Side-chain replacements in a minibinder against a family 9 glycosyltransferase

The target was a bacterial protein of glycosyltransferase family 9. Its site combined helices, loops and a short strand, with many basic and aromatic side chains.

Target sequence: MATKIDIKKGDKILISRSDKLGDLILALPFVETMKKRYPECDIDVLTSLYASPIIENNNHIRKIIRVQNDQLFKDNLYKKDLLQKLKKENYSVVVVLYPERYISRLFYKANIPIRIGTARRFNSVFYNHFIYHSRKENKKHEYQYNLDFLKLFLDGETVTQPNIYLRDKEIKNARRILKEANVSNDFILIHPGSGGSAESWPMVKFMELSEHLKSRNYEVVFSGSDSESEMIKKISAQMKFDIKSIAGETDLRTLGAVLSLANVVVANSTGPLHLAAALNTKVVGLYPSRKIMSPVRWGPIGDNHKVIMPSIKECQCPSDNCKCMEQISEESLCEEIIASFSGN

Starting sequence of the 90-residue minibinder: MSEEEKDDFEDFFLELKKIYPNEPDEKLVKKLKNKKFFKKLRKAVKKVEKEEEEDDDFDYEKLKDENYDPEVADLLKEFLKKLKKKLKEQ

Co-folded model of the target and the binder:
């Protein structure tokens, strides 16, 4: 049995999760649980620059350390500045939820005395306390793997839902953007982005779905990045669709506010799906039939969400040339969305 | 040598010292200065790190099937064995 970590009043605890937006959101139950179990300690979070806005305005977090992961390989001055910042804070403990070797090296060089990570990673030489877990059997949610690190800490109540704390000004900005796009108060939001994954439902199919929903008298609006905004414009012109879109018009916190105002959010399994679920918006999520992307591990957290998968049970295609997601019927999906919409 | 390669060299040196605590440092450095061995080790570590990102257990037989250097595969197996032992003692 692992020895419990000795945490003293006033200790500073760093929690590191520097990968993607969804991964950060799914780490929030662990962050909040740690603060509740150690209310007299400071909790700081190290995360990617791009995902970091979603944890702003969170009183469980004292300080956010923002990293640009690509600069860790390229820029010696960036690495030295980050190392000096870490040393200056005098952290007692770091919990490394995403075991990236280069950031873990900085924790080691910063002389953080207790460095906790997974026993499964090569070069775990940078850690001195370990958790073993395996995701191979597809039995647990990613947030539960994060909570496994609690085994090294005091027992107590466990938070199991991520919480996002939007500001009133962000809600007001979201309402202004929706009004300028002529979106009514009750709407379905489609976030078609995938980060370039071939294992997502095609943009054209999302747009055809939108036409079906509009023919049934539902209000539909699209969100997305700048690049998705350009794609929406191109395909809409080619197919002569009439698409309402706010893609490219929101930063991450304003996107969260828009998601919180929607009756239903339809999305691929990406960060925005988890953001909507964390804000208690009903989600209809589209998932490929692949074990590593399974809704067991990556499903939306909370009640009243729906998971839609292709009819094929186990995808065998290469990830860069997979058309299995196209098996998801627009008509069938439309009915699931309408059912979710009526539940408010 | 790129910055990434310098970092990898230092990381691998630390790993070798833990696996072979009684070996002189200069012998471990000499092993890593072998460009063919270093390149094979980097490739194998990146593959293991990618598979661990997907959370599969390290599979020594996959490295043999892809004609990886057996010494590299044995090194990685010894590393994982030592980590599992430390976990049990924790």
């Amino acid at each position: 049995m692992a020895t419990k970590i000795d945490i003293k009043k006033g200790d500073k605890i760093l929690i590191s999760r520097s990968d993607k937006l969804g991964d950060l959101i799914l780490a929030l139950p662990f962050v909040e649980t740690m603060k509740k179990r150690y209310p007299e300690c400071d909790i700081d979070v190290l995360t990617s620059l791009y995902a970091s806005p979603i944890i702003e305005n969170n009183n469980h977090i004292r300080k956010i350390i923002r990293v640009q992961n690509d600069q860790l390989f390229k820029d010696n001055l960036y690495k030295k500045d980050l190392l000096q910042k870490l040393k200056k804070e005098n952290y007692s403990v770091v919990v490394v939820l995403y075991p990236e070797r280069y950031i873990s090296r900085l924790f080691y060089k910063a002389n953080i005395p207790i460095r906790i990570g997974t026993a499964r990673r090569f070069n775990s030489v940078f850690y001195n306390h370990f958790i073993y877990h395996s995701r191979k059997e597809n039995k647990k949610h990613e947030y539960q793997y994060n909570l496994d690190f609690l085994k090294l800490f005091l027992d107590g109540e466990t938070v199991t839902q991520p919480n996002i704390y939007l500001r009133d000004k962000e809600i007001k900005n979201a309402r202004r953007i929706l009004k300028e796009a002529n979106v009514s108060n009750d709407f379905i939001l489609i976030h078609p982005g995938s980060g370039g994954s071939a294992e997502s439902w095609p943009m054209v199919k999302f747009m055809e779905l939108s036409e079906h929903l509009k023919s049934r008298n539902y209000e539909v609006v699209f969100s997305g990045s700048d690049s998705e905004s350009e794609m929406i414009k191109k395909i809409s012109a080619q197919m002569k669709f009439d698409i309402k879109s706010i893609a490219g018009e929101t930063d991450l916190r304003t996107l969260g506010a828009v998601l919180s105002l929607a009756n239903v959010v339809v999305a691929n399994s990406t960060g925005p799906l988890h953001l909507a679920a964390a804000l208690n918006t009903k989600v209809v999520g589209l998932y490929p039939s692949r074990k590593i992307m399974s809704p067991v591990r990556w499903g939306p957290i909370g009640d009243n969400h729906k998971v839609i998968m292709p009819s094929i049970k186990e995808c065998q295609c290469p990830s860069d040339n997979c058309k299995c997601m196209e098996q998801i019927s627009e008509e069938s999906l439309c009915e699931e969305i309408i059912a979710s919409f009526s539940g408010n | 040598m790129s910055e990434e390669e310098k970092d990898d060299f230092e990381d691998f040196f630390l790993e070798l010292k833990k696996i072979y605590p009684n070996e002189p440092d200069e012998k471990l450095v000499k092993k890593l200065k072998n460009k063919k061995f270093f390149k094979k080790l980097r490739k194998a570590v990146k593959k293991v790190e990618k598979e661990e990102e997907e959370d599969d257990d390290f599979d020594y037989e996959k490295l043999k099937d892809e004609n990886y250097d057996p010494e590299v595969a044995d090194l990685l197996k010894e590393f994982l064995k030592k980590l599992k032992k430390k976990l049990k003692e924790q």

All structures and binding effects described here, however plausible, were computed rather than measured. Each step made replacements in the template, the best design up to that point, and only a predicted improvement was carried forward.

1. E52->D with E54->D left predicted affinity about as it was. In binder helix 3, the shorter D52 gave up a salt bridge to target R120, while D54 exchanged contact with target I292 for a salt bridge to target R297. Loss and gain may have cancelled.

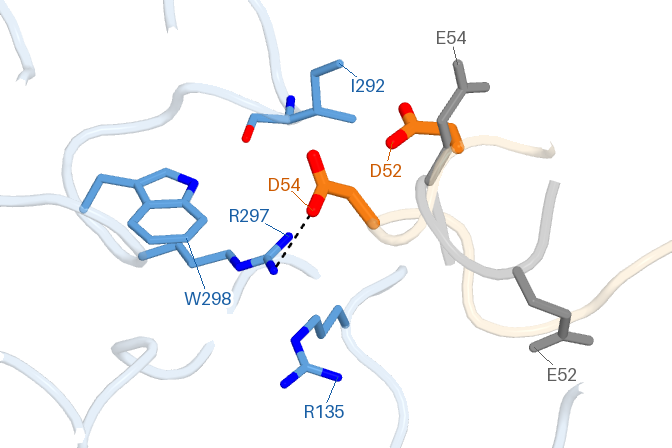
E52->D and E54->D near target R135, I292 and R297, with the old binder laid onto the new pose, old side chains gray, new ones orange and target residues blue. These views use one predicted model apiece and draw its polar contacts as dashes; the discussion ignores those that don't recur across predictions.

2. The prediction placed E3->S with E52->Y far below the template. Binder E3 had touched target N76, and binder E52 had engaged target R120 and R121. The variant could not be placed reliably on the target, so no new contacts were available to explain the drop.

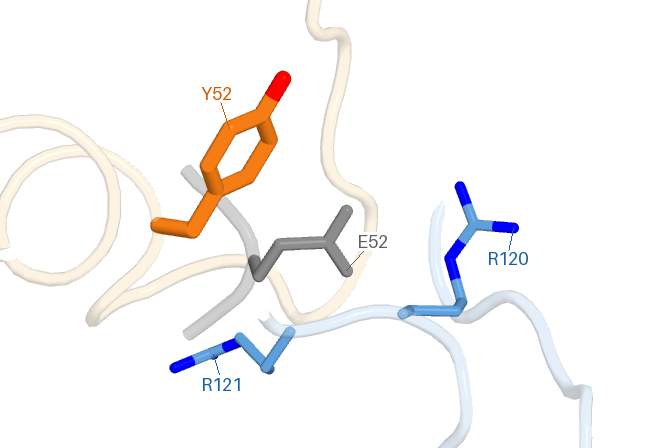
E52->Y beside target R120 and R121.

3. D56->E with L87->A left modelled binding essentially unchanged. Binder loop residue 56 traded a backbone hydrogen bond to target R120 for contact with target R135. In helix 4, alanine only grazed target F130 and Y132, where leucine had rested, suggesting that the larger side chain was dispensable.

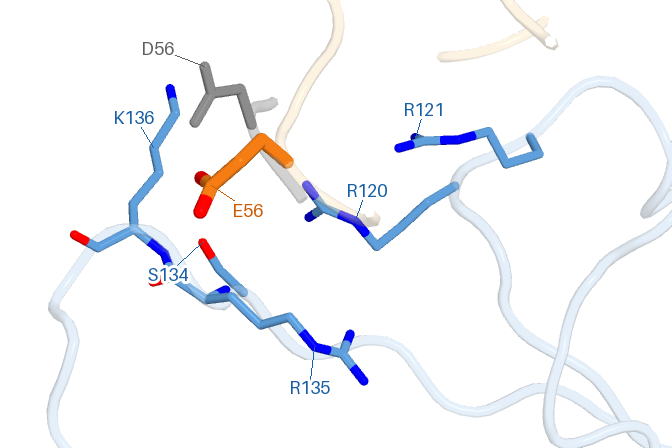
D56->E among target R120, R121 and R135.

4. E52->Q with D56->E improved predicted affinity, and the pair entered the template. Neutral Q52 lost the salt bridge to target R120 but hydrogen-bonded to its backbone, while the longer E56 formed a salt bridge with target R135. That bridge had not appeared in step 3, so it may have depended on the surrounding residues.

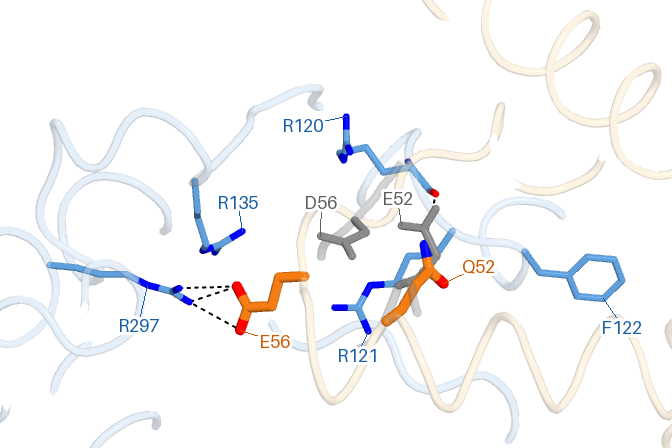
E52->Q and D56->E near target R120, R121 and R135, with the old binder laid onto the new pose.

5. The computed ranking put E15->F with L87->A far above the template, and both were kept. In helix 1, binder E15 had lain against target F122; phenylalanine reached both F122 and target V125, putting a nonpolar ring where a charge had faced a hydrophobic patch. Binder A87 still touched target F130 and Y132. Given the even result in step 3, F15 was the likelier contributor, though it was not tested alone.

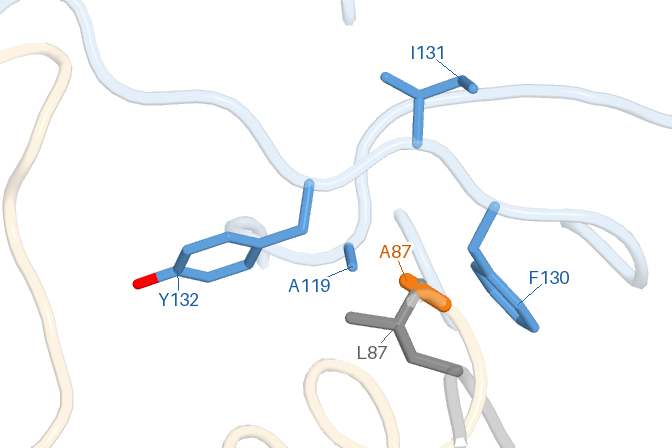
L87->A beside target A119, F130 and Y132.

6. L14->N with Q52->D greatly weakened predicted binding. Binder L14 had nestled against target Y108 and F126, whereas asparagine hydrogen-bonded to the first and lost the second. Binder D52 gained a salt bridge to target R121, but binder E56 lost its bonds to target R121 and R135. Poorer hydrophobic packing, a disturbed loop or both could have been responsible.

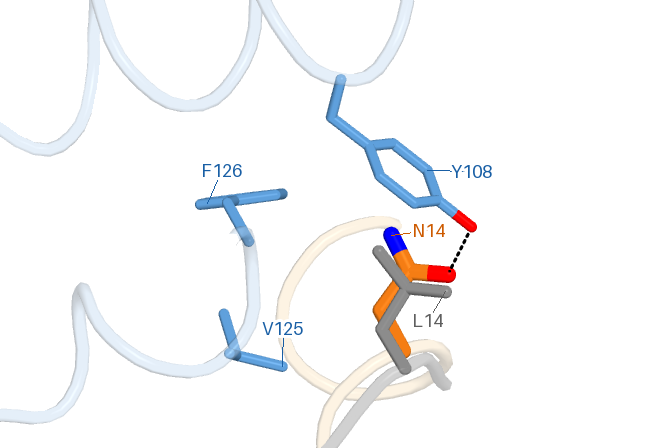
L14->N beside target Y108, V125 and F126.

7. F12->L with F15->L made little difference to expected affinity. Both leucines preserved contact with target F122, and binder L15 also retained target V125. This patch apparently called for nonpolar surface without requiring an aromatic ring.

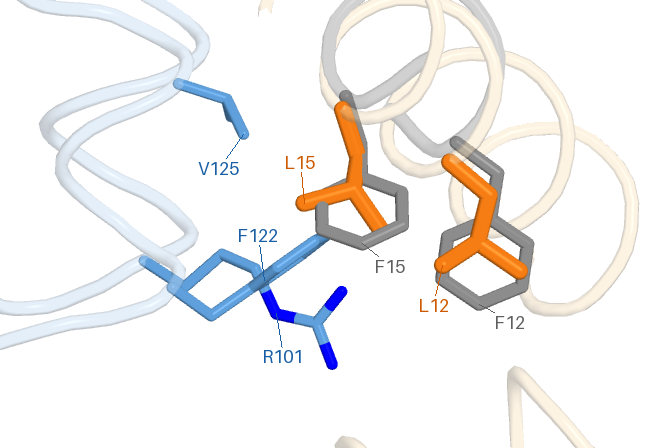
F12->L and F15->L near target R101, F122 and V125.

8. D7->E with D25->K was computed to rank level with the template. Binder E7 kept salt bridges to target K79 and R105 and lost the one to target K109, so either acid seemed adequate. Binder position 25, in helix 2, made no lasting target contact with either charge.

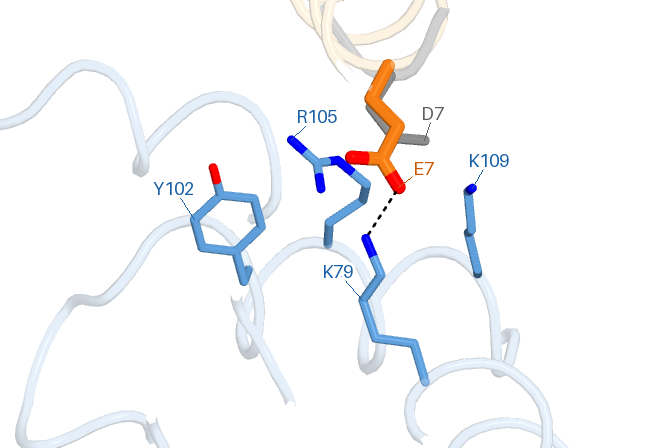
D7->E among target K79, R105 and K109.

9. D57->E with A87->Q weakened modelled binding. Binder D57 had made a salt bridge to target R120 and hydrogen bonds to target S134 and the backbone of target R135 and K136. Glutamate, one methylene longer, exchanged this network for a hydrogen bond to target Y132, and neighbouring binder E56 lost its bonds too. Binder Q87 kept its predecessor's contacts and added target I131, making the loop the more probable cause.

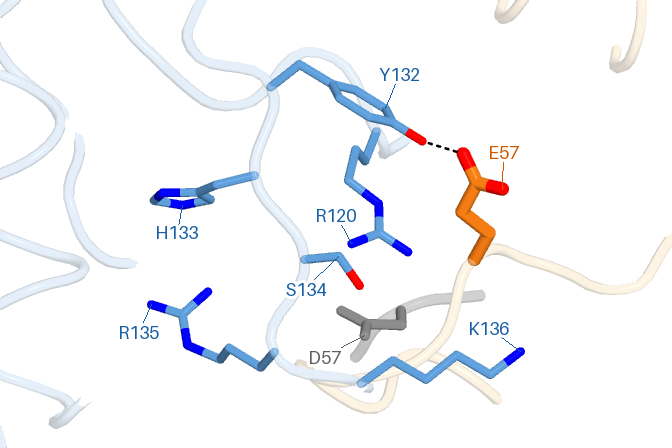
D57->E near target R120, Y132, S134, R135 and K136.

10. F58->Y with L83->M left predicted affinity much the same. Binder F58 had only brushed target R120, and tyrosine found no persistent partner. In helix 4, methionine covered target A119 and F130 as leucine had and also reached target S124, consistent with one flexible nonpolar chain standing in for another.

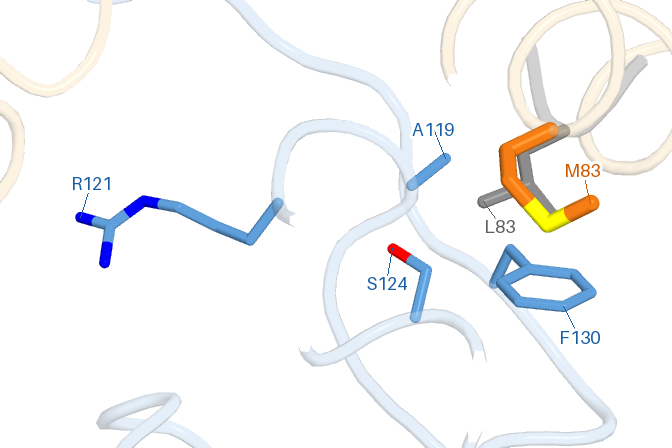
L83->M beside target A119, S124 and F130.

11. The prediction ranked E49->T with K84->F alongside the template. Threonine removed the salt bridge from binder position 49 to target R101, while phenylalanine lay against target Y132 as lysine had. Either the bridge mattered little or the new ring offset its loss.

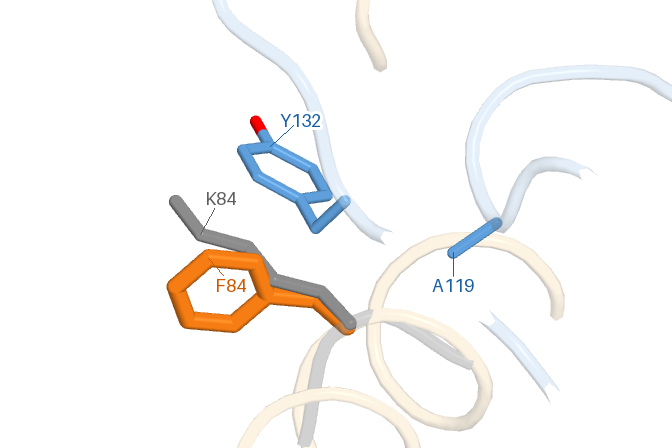
K84->F beside target A119 and Y132.

12. D11->F with A87->L sharply weakened predicted binding. In helix 1, binder D11 had bridged target R101 and R105. Phenylalanine extended the nonpolar contact to target V125 but forfeited both salt bridges, and binder F12 lost contact with target F122. Binder L87 added contact with target A119, and leucine had been tolerated there earlier, so replacing the aspartate was probably the costlier change.

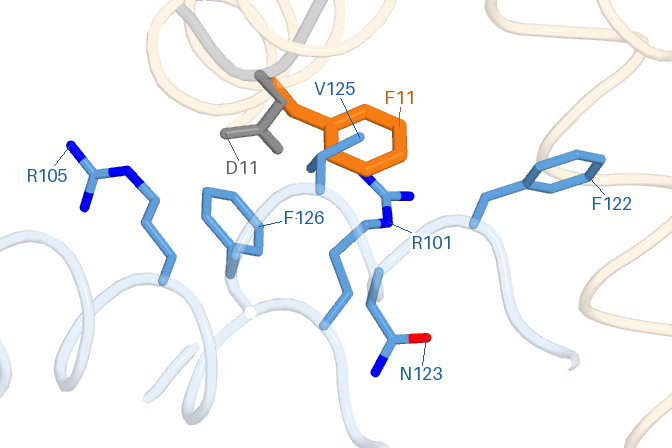
D11->F among target R101, R105, F122 and F126.

13. K18->L with D57->Y had little effect on expected affinity. Binder position 18 lost its contact with target V125. Tyrosine gave up the bonds to target R120 and S134 but, unlike glutamate in step 9, still hydrogen-bonded to the backbone of target R135 and K136. Those backbone bonds may have mattered more than the charge.

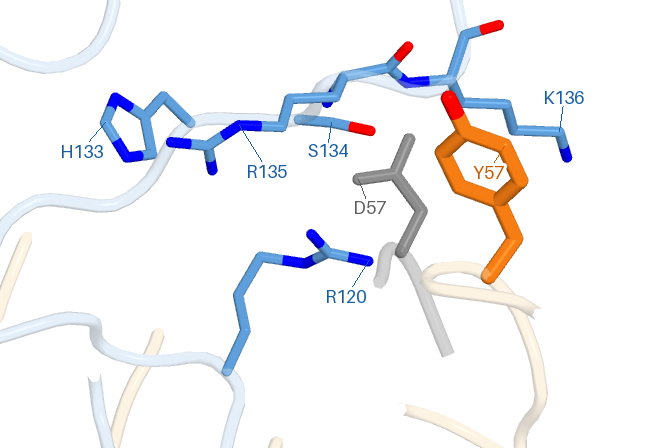
D57->Y near target R120, S134, R135 and K136.

14. The computed ranking put Q52->E with L80->G above the template, and both were adopted. Binder E52 stayed against target R121 and hydrogen-bonded to the backbone of target F122 instead of R120. Glycine removed a helix 4 contact with target R120, while the backbone of binder F58 gained a hydrogen bond to that arginine and binder Y60 settled against target R121. Removing the leucine may have let the loop approach, although neither replacement was tested alone.

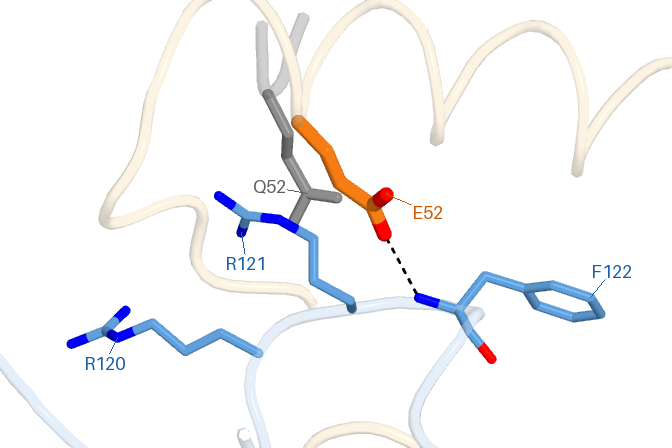
Q52->E beside target R120, R121 and F122.

15. K18->R with K86->R left modelled binding about the same, and the template stood. Binder R18 kept the hydrogen bond to the backbone of target Y127, added one to that of target S124, and shifted its packing from target V125 to F130. Binder R86 stayed against target F130 and bonded to the backbone of target N128. The contacts did not explain why these extra bonds brought no gain.

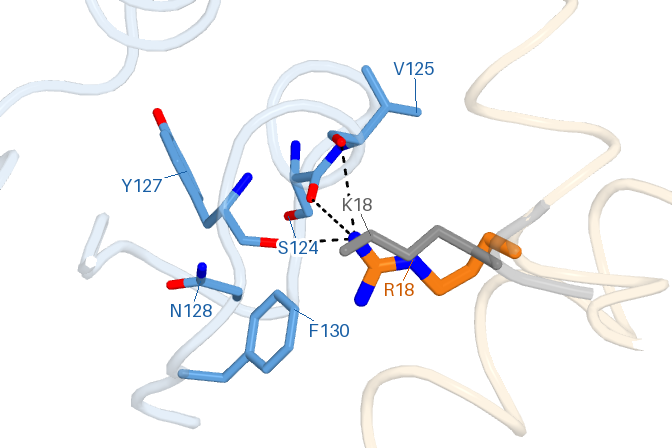
K18->R near target S124, V125, Y127 and F130.

The best design was the template from step 14, which was predicted to bind far better than the start and had a confidently modelled interface. It carried E15->F, D56->E, L80->G and L87->A, with position 52 back at glutamate.

Final sequence: MSEEEKDDFEDFFLFLKKIYPNEPDEKLVKKLKNKKFFKKLRKAVKKVEKEEEEDEDFDYEKLKDENYDPEVADLLKEFGKKLKKKAKEQ

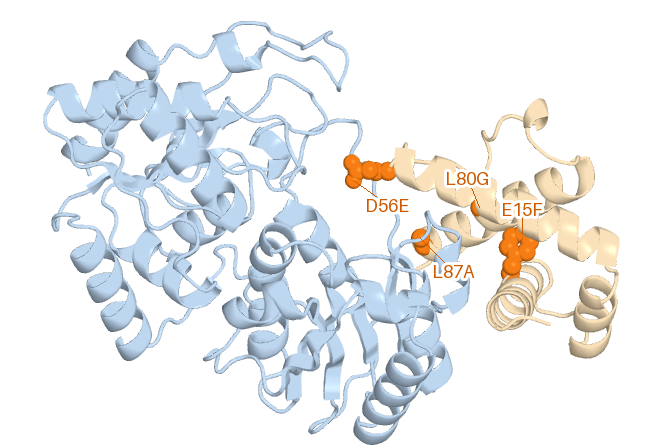
The final complex, with the target pale blue, the binder pale orange and side chains that differ from the start as orange spheres.

Along binder helix 1, the predictions favored acids facing target R101 and R105, with aspartate at position 11 and either acid at 7. Beside these they favored nonpolar side chains over target F122, V125 and F126: leucine at binder position 14, and phenylalanine or leucine at 12 and 15. On helix 4, leucine or methionine at 83 suited target F130, and alanine sufficed at 87.

Around target R120 and R121, the favored designs had glutamate or glutamine at binder position 52 and glutamate at 56, and the best also had glycine at 80. Binder position 57 appeared to need a side chain able to hydrogen-bond to the backbone of target R135 and K136. Because replacements came in pairs, individual blame remained an inference, but the predictions argued against a bulky ring at 11 or 52, a small polar residue at 14 and glutamate at 57.